The target was the Fido domain-containing protein from Limnohabitans sp. JirII-31.

Target sequence: MSIAVTHVEFILIHPFREGNGRLSRLLADVMAVQADHGPLDYSAWELRKTDYINAIHAGFSGNYEPMCEFVRAAMVAGDDNLNEPA

Starting binder sequence: SRRLRIARYLARKLLFAIDEIEEFIESGREALEESDGDVVTYAVPDMDDDEGGPVPETASRDEARQILKDAFKIARVLRRQYFLLRQQIAALEQ

Modelled complex:
């Protein structure tokens, strides 16, 4: 939940010309690693871009549950990547 | 360990981003102080492209101040997470 809220809030701020998304994902990765998970895997966010954008907009209205699902998926996939054999 | 390498990598990227944002804030404050016009021209970093460097943009003085205020909020959050990540790295090195 806290990663999802922070991600939406950083997107809302949008202070730079480019790279606001990359910066918000860097922070999400750091927060995930702080929580003993791997870095997030954002492949589902790119695959379901329209749904991801809708999740951002829902968060603007106080409904973070769609973003929580996106973060959860990214976390599961990221943990799978961390546990892959070398 | 793999976890230690990942944490160190993220710490380096985070510190680089913090440094970029703090330089942006400082140069923006200087631009506001050095200009008396209705609009301010200041260098906005492109956080996706380290090779491109900052690009000049114009904004009203109030818009420029708000952008810097927002950047400062971001920098504070990043510094807090950097501190916590450094603590985690120290623990992993034990």
């Amino acid at each position: 939940m806290s990663i999802a809220v922070t991600h939406v809030e950083f997107i809302l701020i949008h202070p730079f010309r480019e790279g606001n998304g990359r910066l918000s994902r860097l922070l999400a990765d750091v927060m995930a690693v702080q929580a003993d998970h791997g870095p997030l895997d954002y492949s589902a966010w790119e695959l379901r871009k329209t749904d991801y954008i809708n999740a951002i907009h829902a968060g603007f209205s106080g409904n973070y549950e769609p973003m929580c699902e996106f973060v959860r998926a990214a976390m599961v996939a990221g943990d799978d990547n961390l546990n892959e054999p070398a | 360990s793999r976890r230690l390498r990942i944490a160190r990598y993220l710490a380096r990227k985070l510190l680089f981003a913090i440094d970029e944002i703090e330089e942006f804030i400082e140069s923006g404050r200087e631009a506001l102080e050095e200009s008396d016009g209705d609009v301010v021209t200041y260098a906005v970093p492109d956080m996706d492209d380290d090779e491109g460097g900052p690009v000049p943009e114009t904004a009203s003085r109030d818009e420029a101040r708000q952008i810097l205020k927002d950047a400062f909020k971001i920098a504070r959050v990043l510094r807090r997470q950097y501190f916590l990540l450094r603590q985690q790295i120290a623990a992993l090195e034990q």

Every structure and binding effect I describe, however plausible, was computed rather than measured.

## R2K/F24Q/M47F

My guess from the model was that R2K/F24Q/M47F left binding about unchanged. At the tip of the binder's first helix, Lys2 still touched target Leu82 but lacked arginine's hydrogen bonds to the nearby target backbone. Gln24 gave up phenylalanine's contact with target Phe16. In the binder's loop, Phe47 reached target Leu23, perhaps offsetting those losses. The starting design remained the running best.

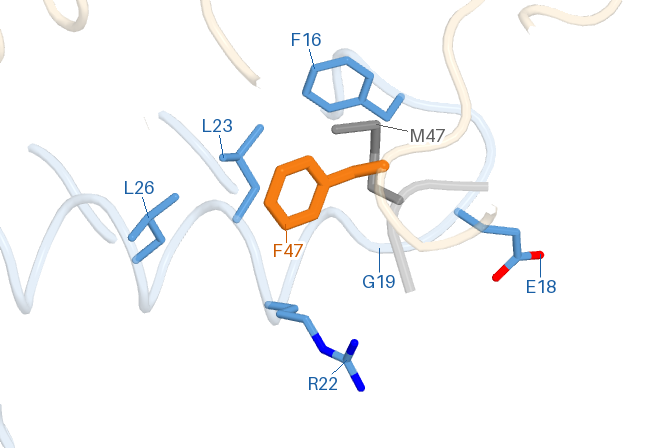
M47F near target Phe16, Glu18 and Leu23, with the old side chain gray, the new one orange and target residues blue. In every panel, a dashed line is a polar contact in that particular model; the text goes by what most predictions agree on, which may be fewer bonds.

## F16K/F24N

Binding-wise, the F16K/F24N mutant was predicted to be essentially unchanged. The binder's own position 16 had no lasting contact with the target as either residue. Asn24 lost the aromatic contact with target Phe16, which suggested that this ring was dispensable.

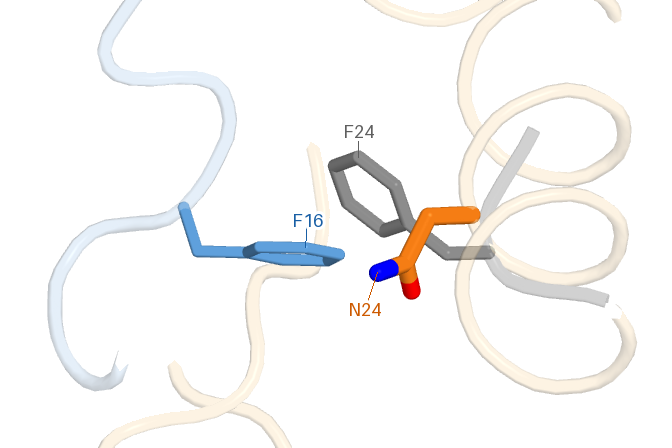
F24N beside target Phe16.

## M47F/D48G

Modelled binding by M47F/D48G resembled that of the running best. Phe47 traded methionine's contacts around target Phe16 and Gly19 for Leu23. Gly48 removed a negative charge near target Glu18, but also lost hydrogen bonds to Gly19 and Arg22. Relief from repulsion may have balanced the lost contacts.

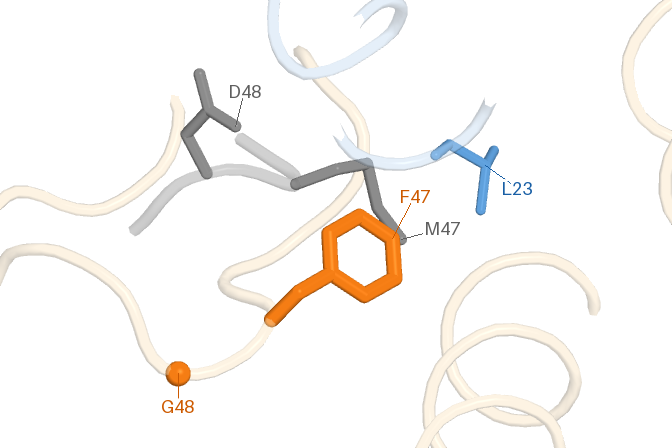
M47F/D48G near target Leu23, with the old binder laid onto the new pose.

## R2E/I6E/A71Q

The R2E/I6E/A71Q replacements reduced predicted affinity for the target. Glu2 lost arginine's hydrogen bonds to the backbone of target Asn81, Leu82 and Glu84, and Glu6 put a charge against nonpolar target Pro39. On the second helix, Gln71 gained a hydrogen bond to the backbone of target Pro15. Lys2 had shed those bonds without an overall penalty, so I suspected the added negative charge.

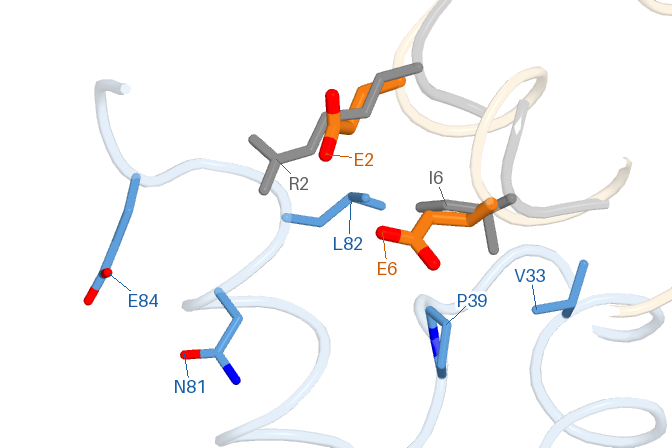
R2E/I6E near target Pro39, Asn81, Leu82 and Glu84.

## M47Q/E57F

M47Q/E57F likely made the binder neither tighter nor looser than the running best. Gln47 only grazed the target loop where methionine had rested on Phe16 and Gly19, while Phe57 settled against target Arg17. Aromatic rings often pair well with arginine, so this may have been an even trade.

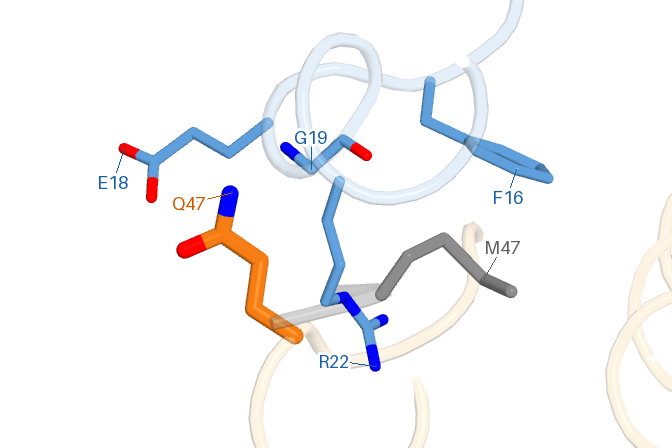
M47Q near target Phe16, Glu18, Gly19 and Arg22.

## R3L/D70E

Per the model, R3L/D70E probably impaired recognition of the target. Binder position 3 made only glancing contacts before and after, and Glu70 lay against target Ile13 as aspartate had. Binder Gln88 lost its packing against target Gln34, but that had also happened in a neutral mutant. The contacts did not explain the decline.

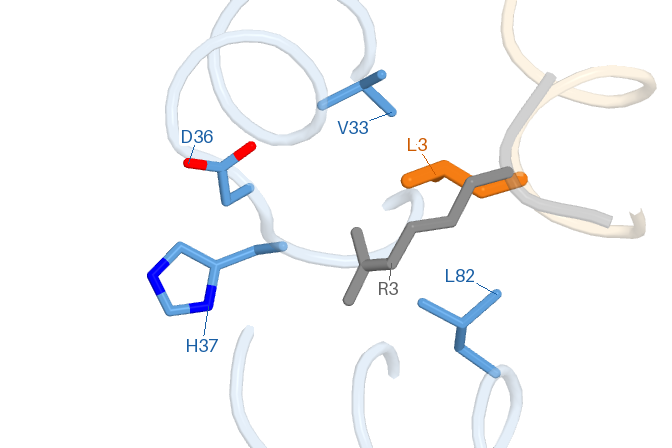
R3L near target Val33, Asp36, His37 and Leu82.

## L14V/L78K

My guess from the computation was that L14V/L78K weakened binding greatly. The model could not place the binder with confidence, leaving no new contacts to read. Binder Leu14 and Leu78, one on each helix, had covered target Val30 and Leu27. Shortening one and charging the other plausibly spoiled this hydrophobic patch, though their effects could not be separated.

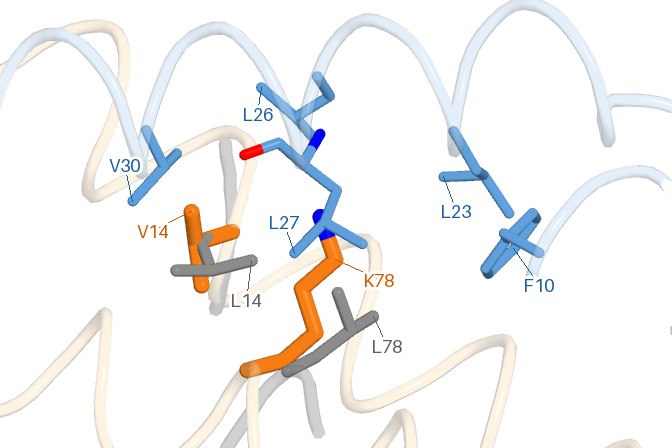
L14V/L78K with target Phe10, Leu23, Leu26, Leu27 and Val30.

## Q66R/I67R/L78F

Binding-wise, the Q66R/I67R/L78F mutant was improved in the prediction. Where leucine had rested on target Leu27, Phe78 spanned Phe10, Leu23 and Leu27, a hydrophobic surface well suited to a broad ring. Arg67 gained a hydrogen bond to the backbone of target His14, and Arg66 brushed Ile13. Elsewhere, binder Glu20 formed a salt bridge with target Arg22. No replacement could claim the gain alone, and all three were carried into the new running best.

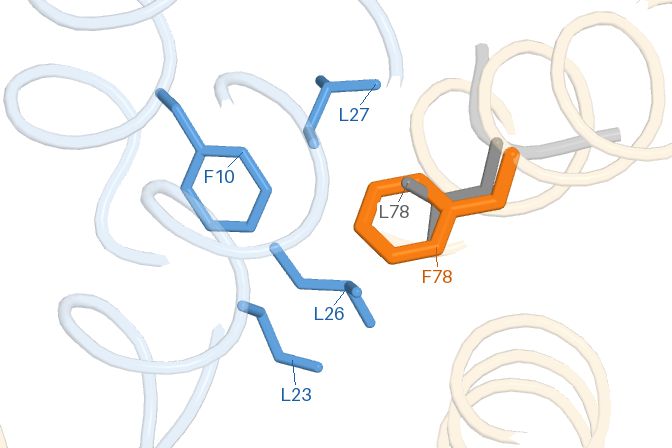
L78F with target Phe10, Leu23, Leu26 and Leu27.

## F24N/D70G

Computed binding by F24N/D70G surpassed that of the running best, and both replacements were kept. Asn24 stayed against target Phe16, as phenylalanine had, while Gly70 largely withdrew from target Ile13. Removing a carboxylate from beside that nonpolar side chain may have helped. F24N had earlier appeared in a neutral mutant, but with a different partner and background, so the credit remained uncertain.

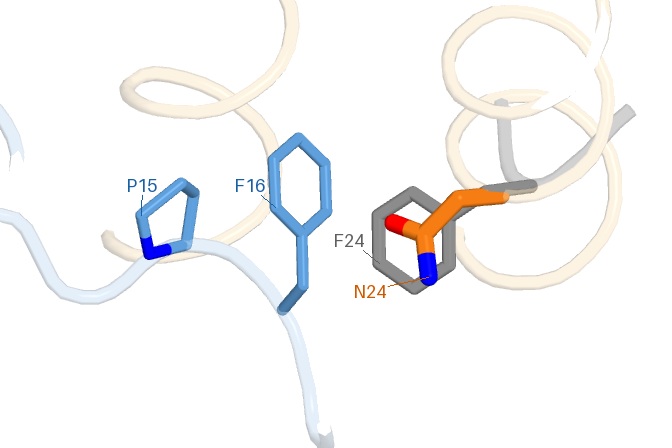
F24N beside target Pro15 and Phe16.

## D48Y/L84Y

The D48Y/L84Y pair was about neutral with respect to predicted affinity. Asp48 by then had no stable contact, and tyrosine merely skimmed target Glu18 and Arg22. Tyr84 leaned on target Gln34 in place of a backbone hydrogen bond, and the salt bridge to target Arg22 disappeared. The larger rings seemed to exchange contacts without net benefit.

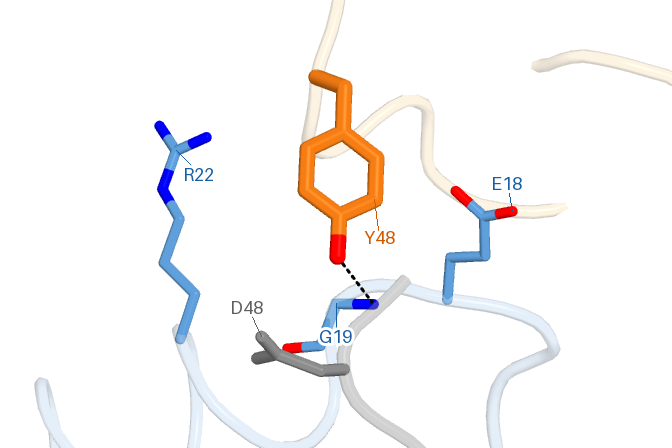
D48Y near target Glu18, Gly19 and Arg22, with the old binder laid onto the new pose.

## L84M/L85R

L84M/L85R likely made the binder looser than the running best. Near the end of the second helix, Met84 lost the backbone hydrogen bond to target Gln34, and Arg85 gave up leucine's packing on Val30 and Gln34. Binder Arg2 also lost some hydrogen bonds. Since the bond from position 84 had been expendable with tyrosine, I suspected the loss of nonpolar cover at 85.

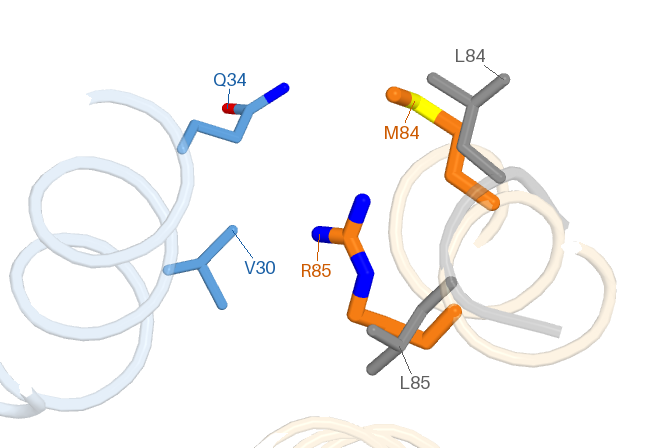
L84M/L85R near target Val30 and Gln34, with the old binder laid onto the new pose.

## A17L/T41Y

Per the model, A17L/T41Y probably impaired recognition severely. Leu17, on the first helix, pressed on target Leu23 and Leu26, which alanine had hardly reached. Tyr41, on a strand previously without steady contact there, met target His14, Phe16 and Arg17. New hydrogen bonds formed to target Arg17, but the whole pose shifted. I inferred that the added bulk displaced the binder from a better fit.

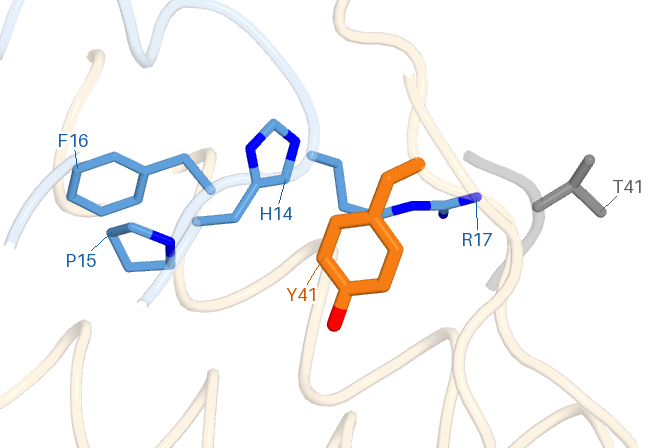
T41Y near target His14, Pro15, Phe16 and Arg17, with the old binder laid onto the new pose.

## R2K/D48G/A59D

My guess from the model was that R2K/D48G/A59D left binding much as it was. This time Lys2 kept hydrogen bonds to the backbone of target Leu82 and Glu84, losing the one to Asn81. Binder positions 48 and 59 had no persistent target contact before or after. Lysine again seemed an adequate stand-in for arginine.

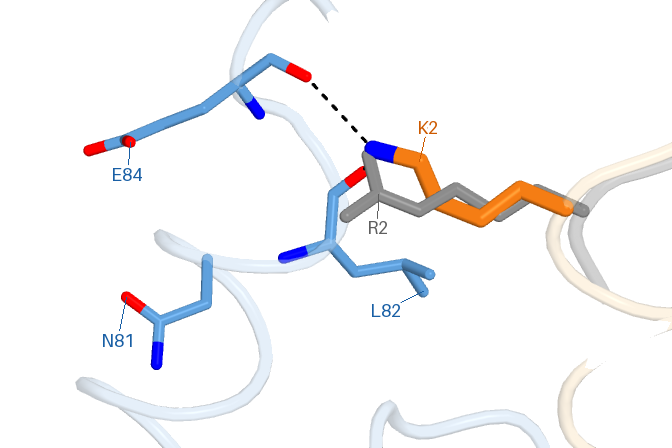
R2K near target Asn81, Leu82 and Glu84.

## D46L/K73Y/Q81N

Binding-wise, the D46L/K73Y/Q81N mutant was computed to be about unchanged. Leu46 gained contact with target Glu18, and Tyr73 rested on target Ile13, which lysine had only brushed. The shorter Asn81 on the binder still reached target Leu27. The extra contacts at the margins apparently added little.

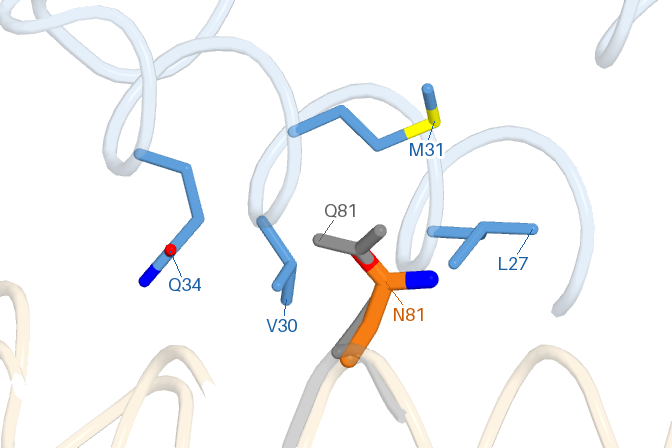
Q81N with target Leu27, Val30, Met31 and Gln34.

## K13L/L14Y

Predicted binding by K13L/L14Y trailed that of the running best. Leu13 touched target Leu26 just as lysine had, and Tyr14 added target Leu27 to leucine's contacts with Leu26 and Val30. No contact loss explained the result. Perhaps the large ring and its hydroxyl fitted poorly on this patch, or the charge of Lys13 mattered.

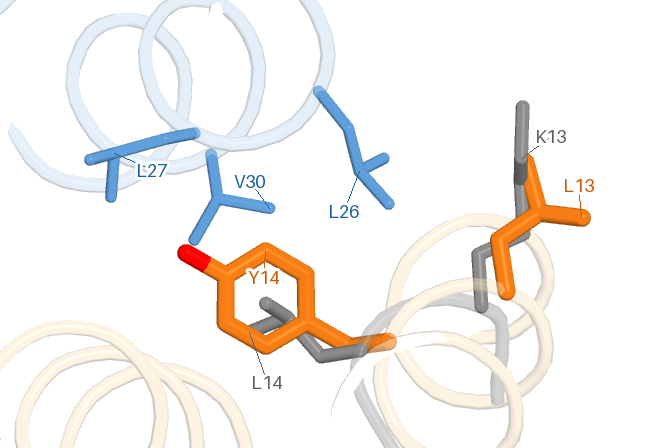
K13L/L14Y against target Leu26, Leu27 and Val30.

## V40L/F78H/L84K

The V40L/F78H/L84K replacements reduced modelled affinity for the target. His78 kept target Phe10 and Leu27 but lost Leu23. Leu40 gained a backbone hydrogen bond to target Arg17, while Lys84 exchanged its backbone bond to target Gln34 for packing. A smaller, more polar ring probably suited the hydrophobic patch less well, in line with the Lys78 mutant, although neither change was tested alone.

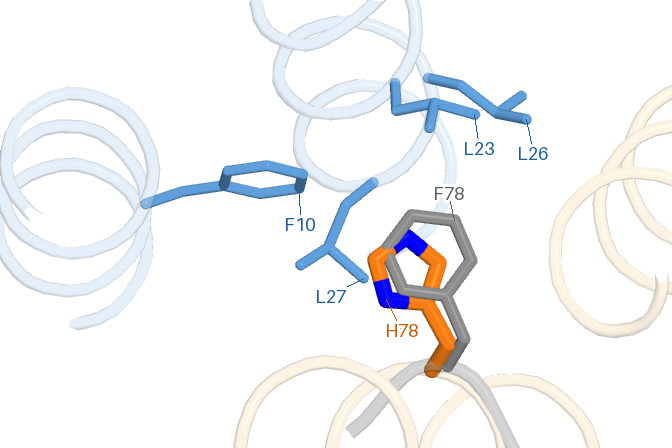
F78H with target Phe10, Leu23, Leu26 and Leu27.

## D48G/S60P

D48G/S60P likely made the binder tighter, and it became the running best. Neither position held a steady target contact before or after, so the contacts offered no explanation. D48G had appeared in two neutral mutants, which hinted at a role for Pro60, perhaps in stiffening the backbone before the second helix, but no mutant isolated it.

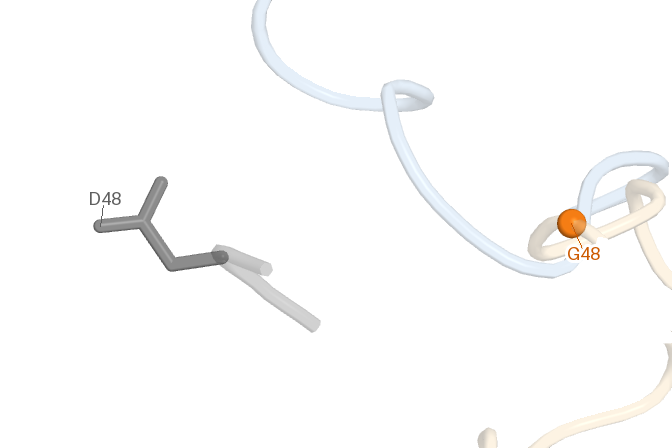
D48G, with the old binder laid onto the new pose and no target residue close enough to draw.

## R66N/Q81R

Per the model, R66N/Q81R probably impaired recognition of the target. Binder Arg66 had by then formed a hydrogen bond to the backbone of target Ile13, which the shorter asparagine lost. Arg81 left target Leu27 for Val30 and Met31 and hydrogen-bonded to Gln34. Those gains apparently did not repay the lost bond or the cost of placing a charge among nonpolar residues.

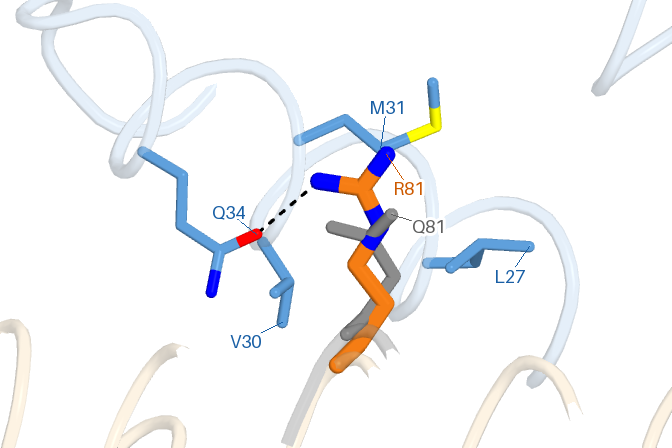
Q81R with target Leu27, Val30, Met31 and Gln34.

## What the predictions favored

The best design overall carried F24N/D48G/S60P/Q66R/I67R/D70G/L78F. It had a confidently modelled interface and was predicted to bind far better than the start.

Final binder sequence: SRRLRIARYLARKLLFAIDEIEENIESGREALEESDGDVVTYAVPDMGDDEGGPVPETAPRDEARRRLKGAFKIARVFRRQYFLLRQQIAALEQ

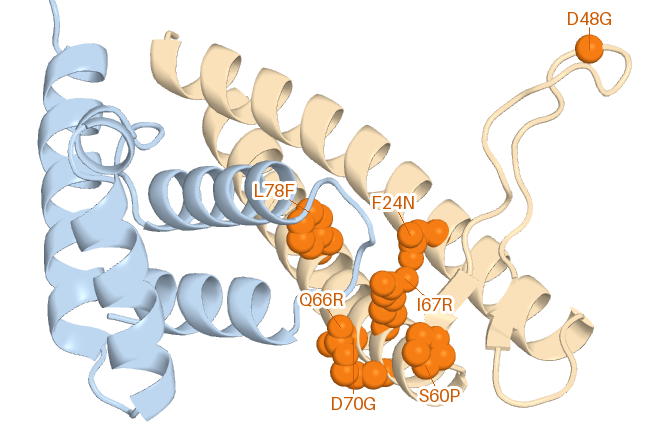
The whole final complex, with the target pale blue, the binder pale orange and side chains that differ from the start as orange spheres.

The predictions favored nonpolar cover, from both binder helices, for the target's hydrophobic face. Binder Phe78 spanned target Phe10, Leu23 and Leu27, Leu14 covered Leu26 and Val30, and Leu10 reached Val30 and Val33. Binder Ile21, Ala71 and Ile74 gathered around target Phe16, where position 24 needed no aromatic ring.

Around that core, they favored long, positively charged side chains that could bond to the target backbone: arginine or lysine at binder position 2, near target Leu82 and Glu84, and arginine at 66, near Ile13. Binder Glu20 and Glu57 formed salt bridges with target Arg22 and Arg17, and binder Gln88 hydrogen-bonded to target Val33 and Gln34. Loop positions 46 to 48 tolerated varied side chains.

Because replacements always came in groups, the warnings applied to combinations. The predictions disfavored mutants with polar or charged residues at binder position 78, arginine at 81 or 85, glutamates at 2 and 6, valine or tyrosine at 14, or added bulk at 17 and 41. They favored a close, chemically matched fit over simply touching more of the target.